# Fitting a minibinder to a bacterial tyrosine phosphatase

A tryptophan sat in a loop near the end of the target chain, offering a broad aromatic face to any binder that came near. The target was a protein-tyrosine-phosphatase from Enterobacteriaceae, and its partner was a 70-residue minibinder.

Target sequence: MAQLKFNSILVVCTGNICRSPIGERLLRKRLPGVKVKSAGVHGLVKHPADATAADVAANHGVSLEGHAGRKLTAEMARNYDLILAMESEHIAQVTAIAPKSAGRQCCLGNGWNRKRSGSLS

Starting binder: VSEYRLEVPLSPESVEILRIAREVAREIGAFRPGVPASFVVSFRDEDGEVLARIDRIDFDTGTITLVKDQ

Every structure and every effect on binding described here came from computation, with no experimental measurement behind it.

In the starting model, the binder's first and last strands gathered around that tryptophan, target W112. Its helix lay along target F6, L27, R30 and L31, while its second strand paired with the target backbone from D81 to I83. Each variant was built on the best design so far and compared with it.

## S11→L, S14→Y and S38→V

For the variant with S11→L, S14→Y and S38→V, the interface was predicted to bind far worse. Loop residue S11 had made a backbone hydrogen bond with target L4, whereas leucine found no steady contact. In the helix, tyrosine lost the bond from S14 to the backbone of target F6. At loop position 38, valine switched backbone partners from target A85 to M86. The binder adopted a different pose, and no single substitution could be blamed.

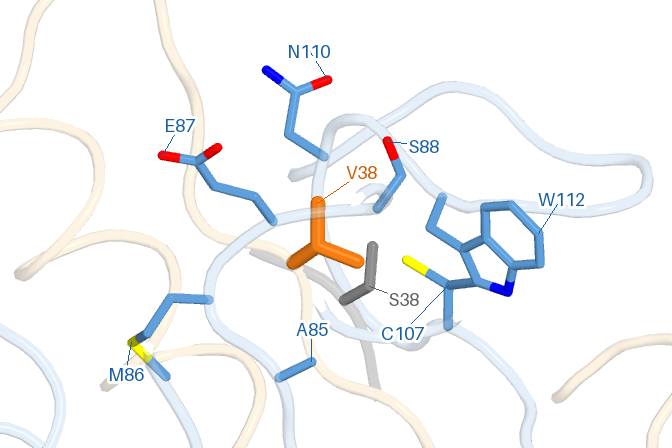
S38→V near target A85, M86, E87 and C107, with the old side chain gray, the new one orange and target residues blue. Here and below, any dashes link polar atoms that lie close in one sampled model; the discussion ignores those that don't recur across predictions.

## S42→N

The S42→N variant's predicted affinity was essentially maintained. Serine, in the second strand, had paired with the backbone of target D81. Asparagine kept that pairing and added hydrogen bonds to the backbone of target A77 and Y80. The extra polar contacts brought no clear benefit, so serine stayed.

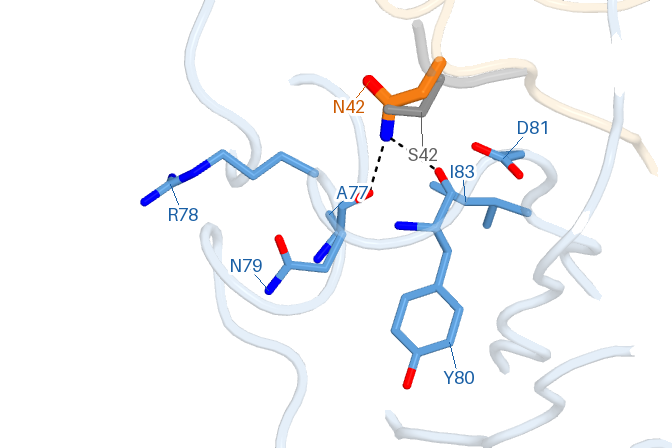
S42→N beside target A77, R78, Y80 and D81.

## L18→E

Relative to the best design so far, L18→E made the predicted interaction much weaker. Leucine had reached from the helix to target F6 and L82, and with glutamate the model could not place the binder reliably. A charge between those hydrophobic side chains was probably too costly to bury.

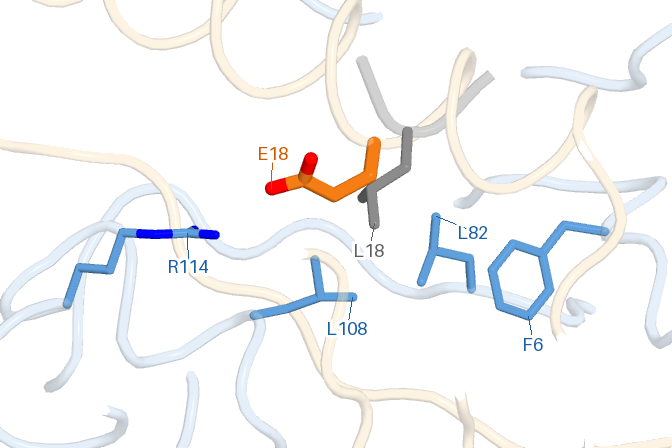
L18→E with target F6 and L82.

## S38→P

Predicted affinity for the S38→P variant went up. Serine, just before the second strand, had touched target I91 and made a backbone hydrogen bond with A85. Proline preserved the bond and settled against target L84 instead, while binder A30 gained contact with target M86. The ring may have both added nonpolar surface and stiffened the approach to the strand. This became the best design so far, and P38 was carried forward.

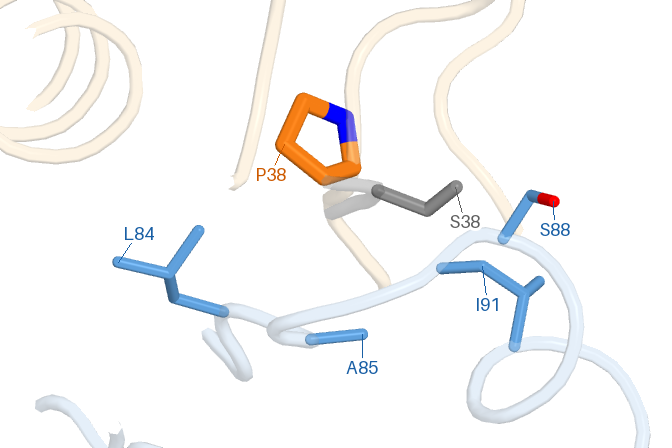
S38→P among target L84, A85 and I91.

## F39→A

The binder bearing F39→A was predicted to stick far worse than the best design so far. Phenylalanine, in the second strand, had covered target L82 and L84. Alanine only grazed them, probably leaving a hydrophobic gap that a methyl group could not fill.

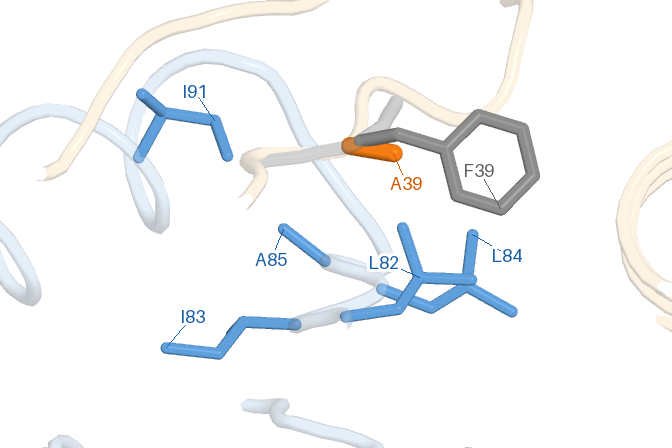
F39→A facing target L82, I83 and L84.

## F39→M

For the F39→M variant, the modelled interface bound worse, though the loss was smaller than with alanine. Methionine still reached target L82 and L84, as phenylalanine had. Nonpolar bulk therefore seemed to help, with the flat, rigid ring fitting better than a flexible chain.

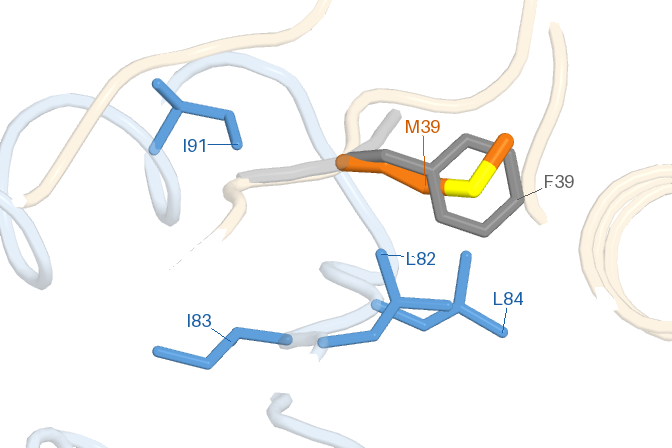
F39→M against target L82 and L84.

## L10→W

The L10→W variant's computed affinity decreased sharply. Leucine, in the loop before the helix, had nestled against target L4 and F6 and made a backbone hydrogen bond to Q3. Tryptophan retained only the L4 contact. Although hydrophobic, its double ring was probably the wrong shape for this space.

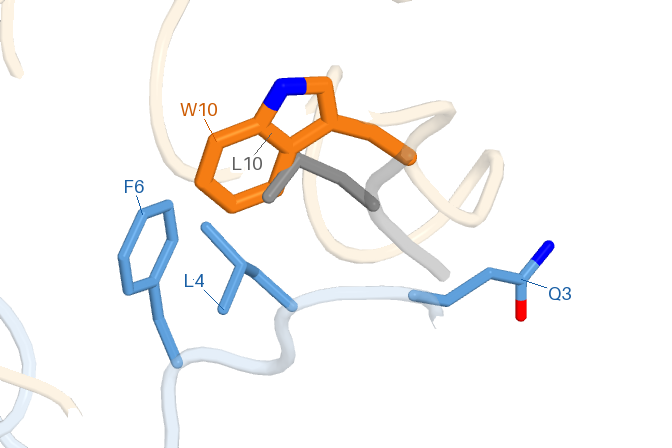
L10→W near target Q3, L4 and F6.

## L66→Y

Compared with the best design so far, L66→Y greatly weakened the predicted interaction. Leucine in the last strand had rested on target W112, but tyrosine held no steady contact. The pose shifted, and binder Y4 also lost W112. The longer aromatic side chain may have disrupted the cluster around the tryptophan.

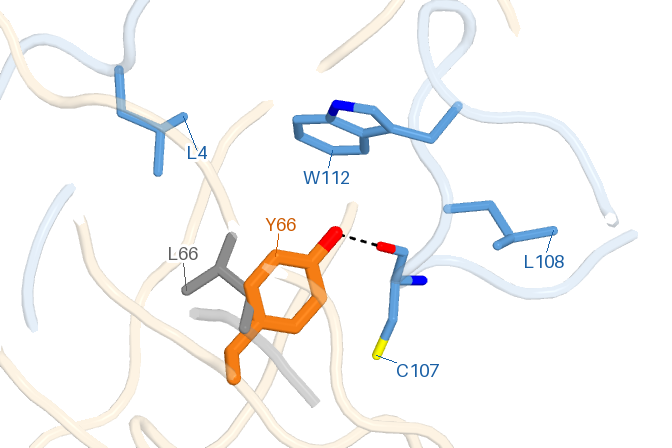
L66→Y beside target L108 and W112.

## R5→I, I17→L and F39→N

Predicted affinity for the variant with R5→I, I17→L and F39→N fell steeply. In the first strand, isoleucine lost the backbone bond from R5 to target N113. In the helix, L17 kept the contacts with target F6, L31 and V34 and added I9. N39 left target L82 and L84 for a hydrogen bond to W112 as the pose shifted. Removing F39 was a plausible cause given the earlier variants, but it was not isolated here.

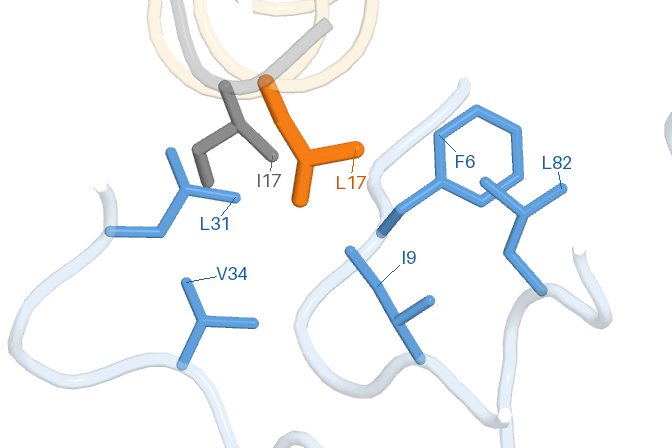
I17→L among target F6, I9, L31 and V34.

## V1→Y

The binder bearing V1→Y was expected to hold the target far less well than the best design so far. The terminal valine had only brushed target K115, R116 and S117, and tyrosine made no lasting contact. Binder S2 lost its contact with target R114, but such modest changes did not explain so large a drop.

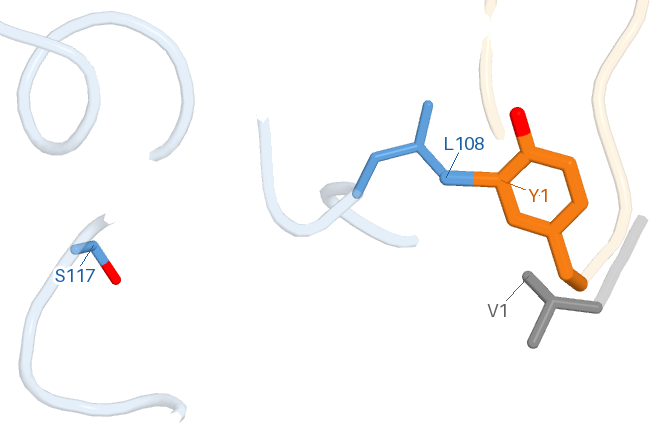
V1→Y with target L108 and S117.

## A52→F

With A52→F, the interface was predicted to bind worse. Alanine in the third strand had sat just within reach of target W112. Phenylalanine gained no steady contact, the pose shifted, and binder Y4 lost the tryptophan. There may have been too little room for another ring.

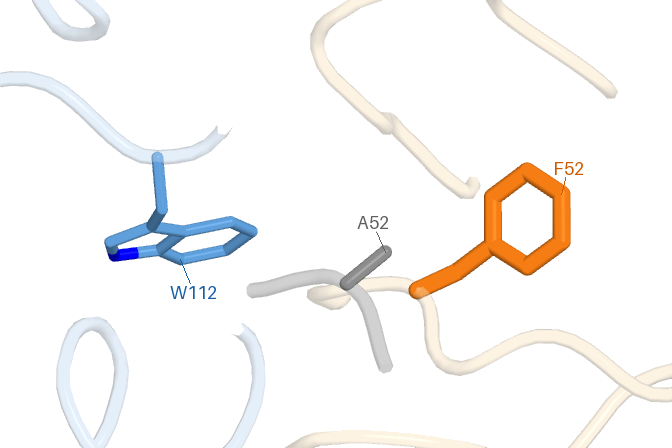
A52→F near target W112.

## L10→N, L18→D and K68→R

The predicted affinity of the variant with L10→N, L18→D and K68→R decreased greatly. L10 had contacted target L4 and F6, L18 had met F6 and L82, and K68 in the last strand had lain against W112. The variant had no dependable pose from which to read new contacts. Aspartate at position 18 echoed the earlier glutamate, although any of the substitutions could have contributed.

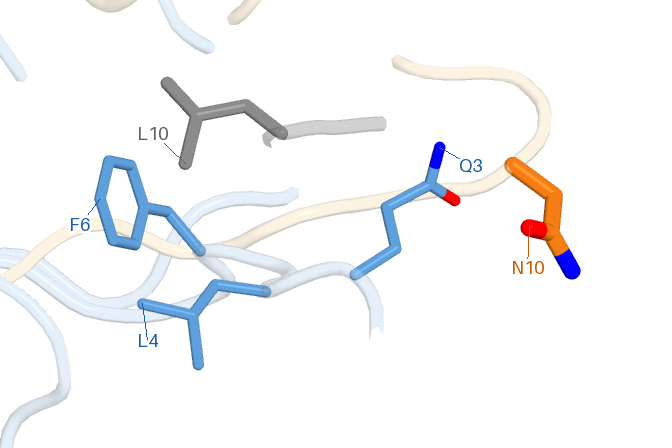
L10→N near target Q3, L4 and F6, with the variant laid onto the earlier design's pose.

## S2→D, I20→L and A21→R

Against the best design so far, S2→D, I20→L and A21→R together made the modelled interaction much weaker. Near the terminus, aspartate traded a hydrogen bond to target R114 for salt bridges with R114 and R116. In the helix, L20 kept target R30 and L31 and added L27. A21 had lightly touched target L27, L82 and L84, and arginine pressed against L84. A large charged group in that greasy patch may have outweighed the new salt bridges, though it was never tested alone.

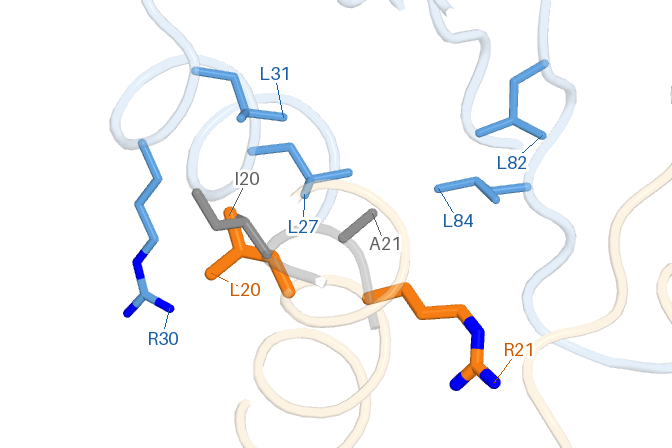
I20→L and A21→R with target L27, R30, L31, L82 and L84.

## E16→R, I28→L and E49→Q

Predicted affinity for the variant with E16→R, I28→L and E49→Q rose. In the helix, E16 had made no steady contact, and arginine merely skimmed target L31. Further along, leucine kept the contact between I28 and target M86, added I22 and made a backbone hydrogen bond to R19. In the third strand, glutamine stayed against target R78 but gave up the salt bridge. A better fit at position 28 was one possible explanation, but the credit belonged to the set. All three were carried forward in the new best design so far.

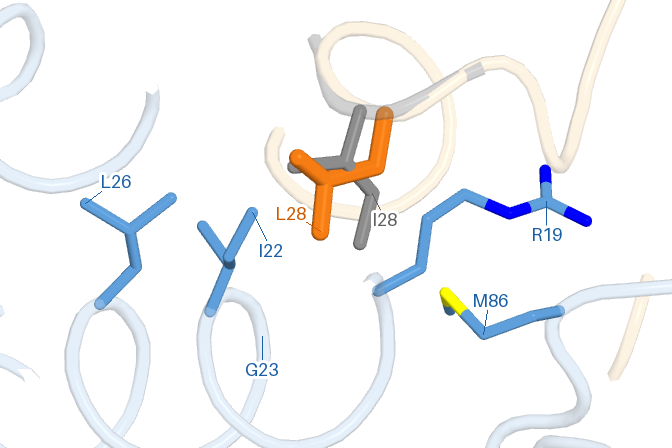
I28→L among target R19, I22 and M86.

## S14→A

The binder bearing S14→A was predicted to stick about as well as the best design so far. Alanine still touched target F6, but lost serine's contact with K5 and its hydrogen bond to the F6 backbone. That bond appeared dispensable, at least with a small replacement. Serine was retained.

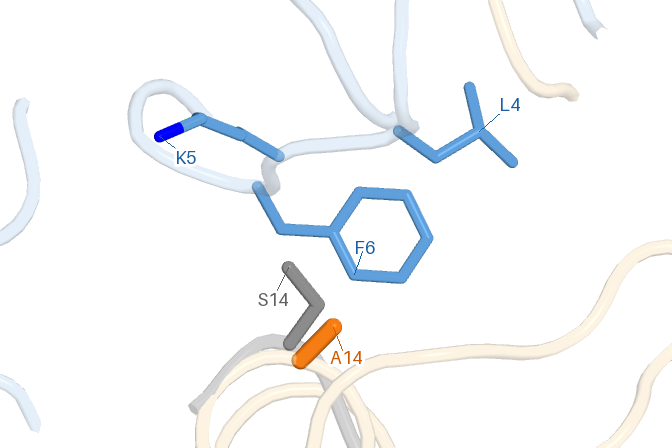
S14→A beside target K5 and F6.

## L10→N

For the variant with L10→N alone, the computed interface bound worse. Asparagine made only glancing contact with target L4 and F6, where leucine had fitted closely, and binder P9 and S11 lost their backbone bonds with L4. Taken with the tryptophan result, this suggested a need for a medium-sized hydrophobic side chain.

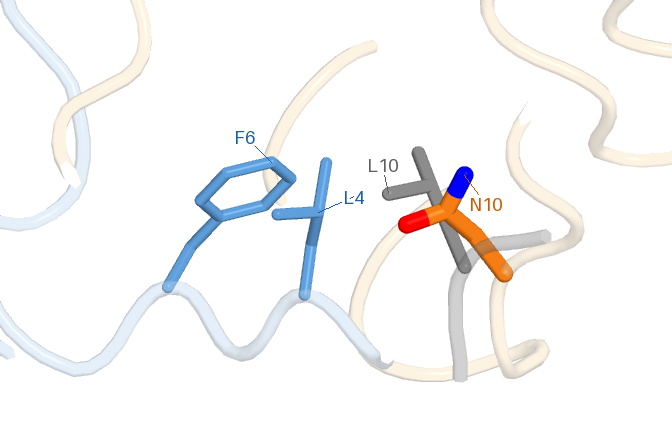
L10→N facing target L4 and F6.

## V8→I, P9→N and E46→R

Modelled affinity decreased sharply for the variant with V8→I, P9→N and E46→R. In the first strand, I8 kept target L4 but lost M1, while N9 kept the backbone bond with L4 but lost Q3. At loop position 46, arginine lost glutamate's contact with target N110. The pose shifted, breaking backbone bonds from binder E3 and R5 to target K115 and N113. The individual contributions could not be separated.

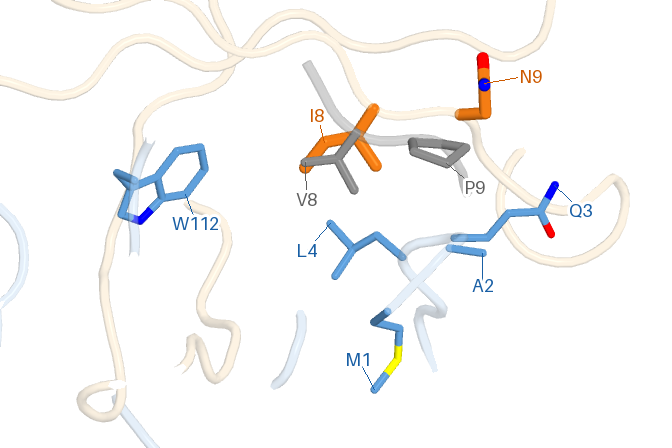
V8→I and P9→N near target M1, Q3 and L4.

## Q70→N

Relative to the best design so far, Q70→N left the predicted interaction about as strong. The terminal glutamine had grazed target Q105, and asparagine grazed K100 instead. A similar polar residue at the fringe seemed to matter little, and the substitution was not kept.

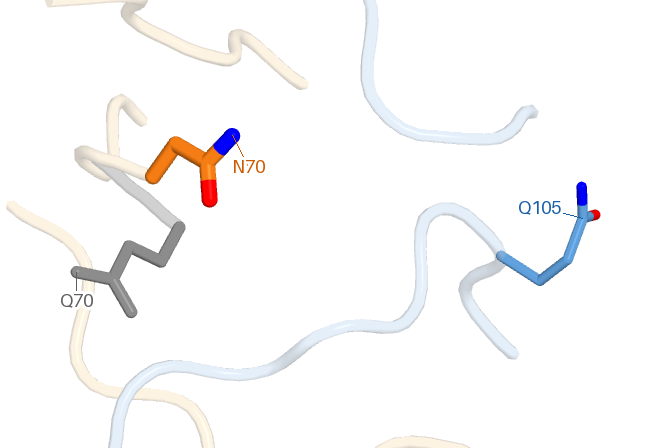
Q70→N near target Q105.

## What this target wants from a binder

The best design overall combined S38→P with E16→R, I28→L and E49→Q. It was predicted to bind far better than the starting binder, and its interface was modelled with confidence.

Final binder: VSEYRLEVPLSPESVRILRIAREVARELGAFRPGVPAPFVVSFRDEDGQVLARIDRIDFDTGTITLVKDQ

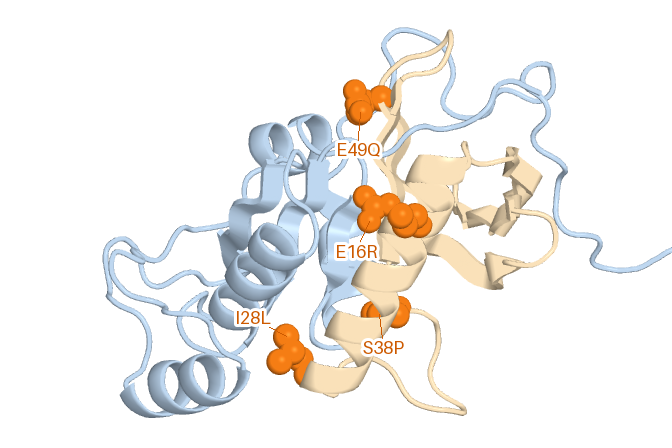
The whole final complex, with the target pale blue, the binder pale orange and side chains that differ from the start as orange spheres.

The predictions favored well-fitted hydrophobic side chains over target L4, F6, L82 and L84: leucine at binder positions 10 and 18, and phenylalanine at 39. Proline at 38 added to this patch while preserving the backbone bond with target A85. Around target W112, they favored leucine at 66 and alanine at 52 over aromatic replacements. L28, against target I22 and M86, was supported only in combination with R16 and Q49.

Backbone pairing with the target ran through both of the binder's first two strands, while side-chain hydrogen bonds at positions 14 and 42 made little predicted difference. The models argued against an acidic residue at 18, a smaller or more flexible one at 39, a polar or oversized one at 10 and, for unclear reasons, tyrosine at 1. Above all, they favored nonpolar side chains sized to the space the target offered.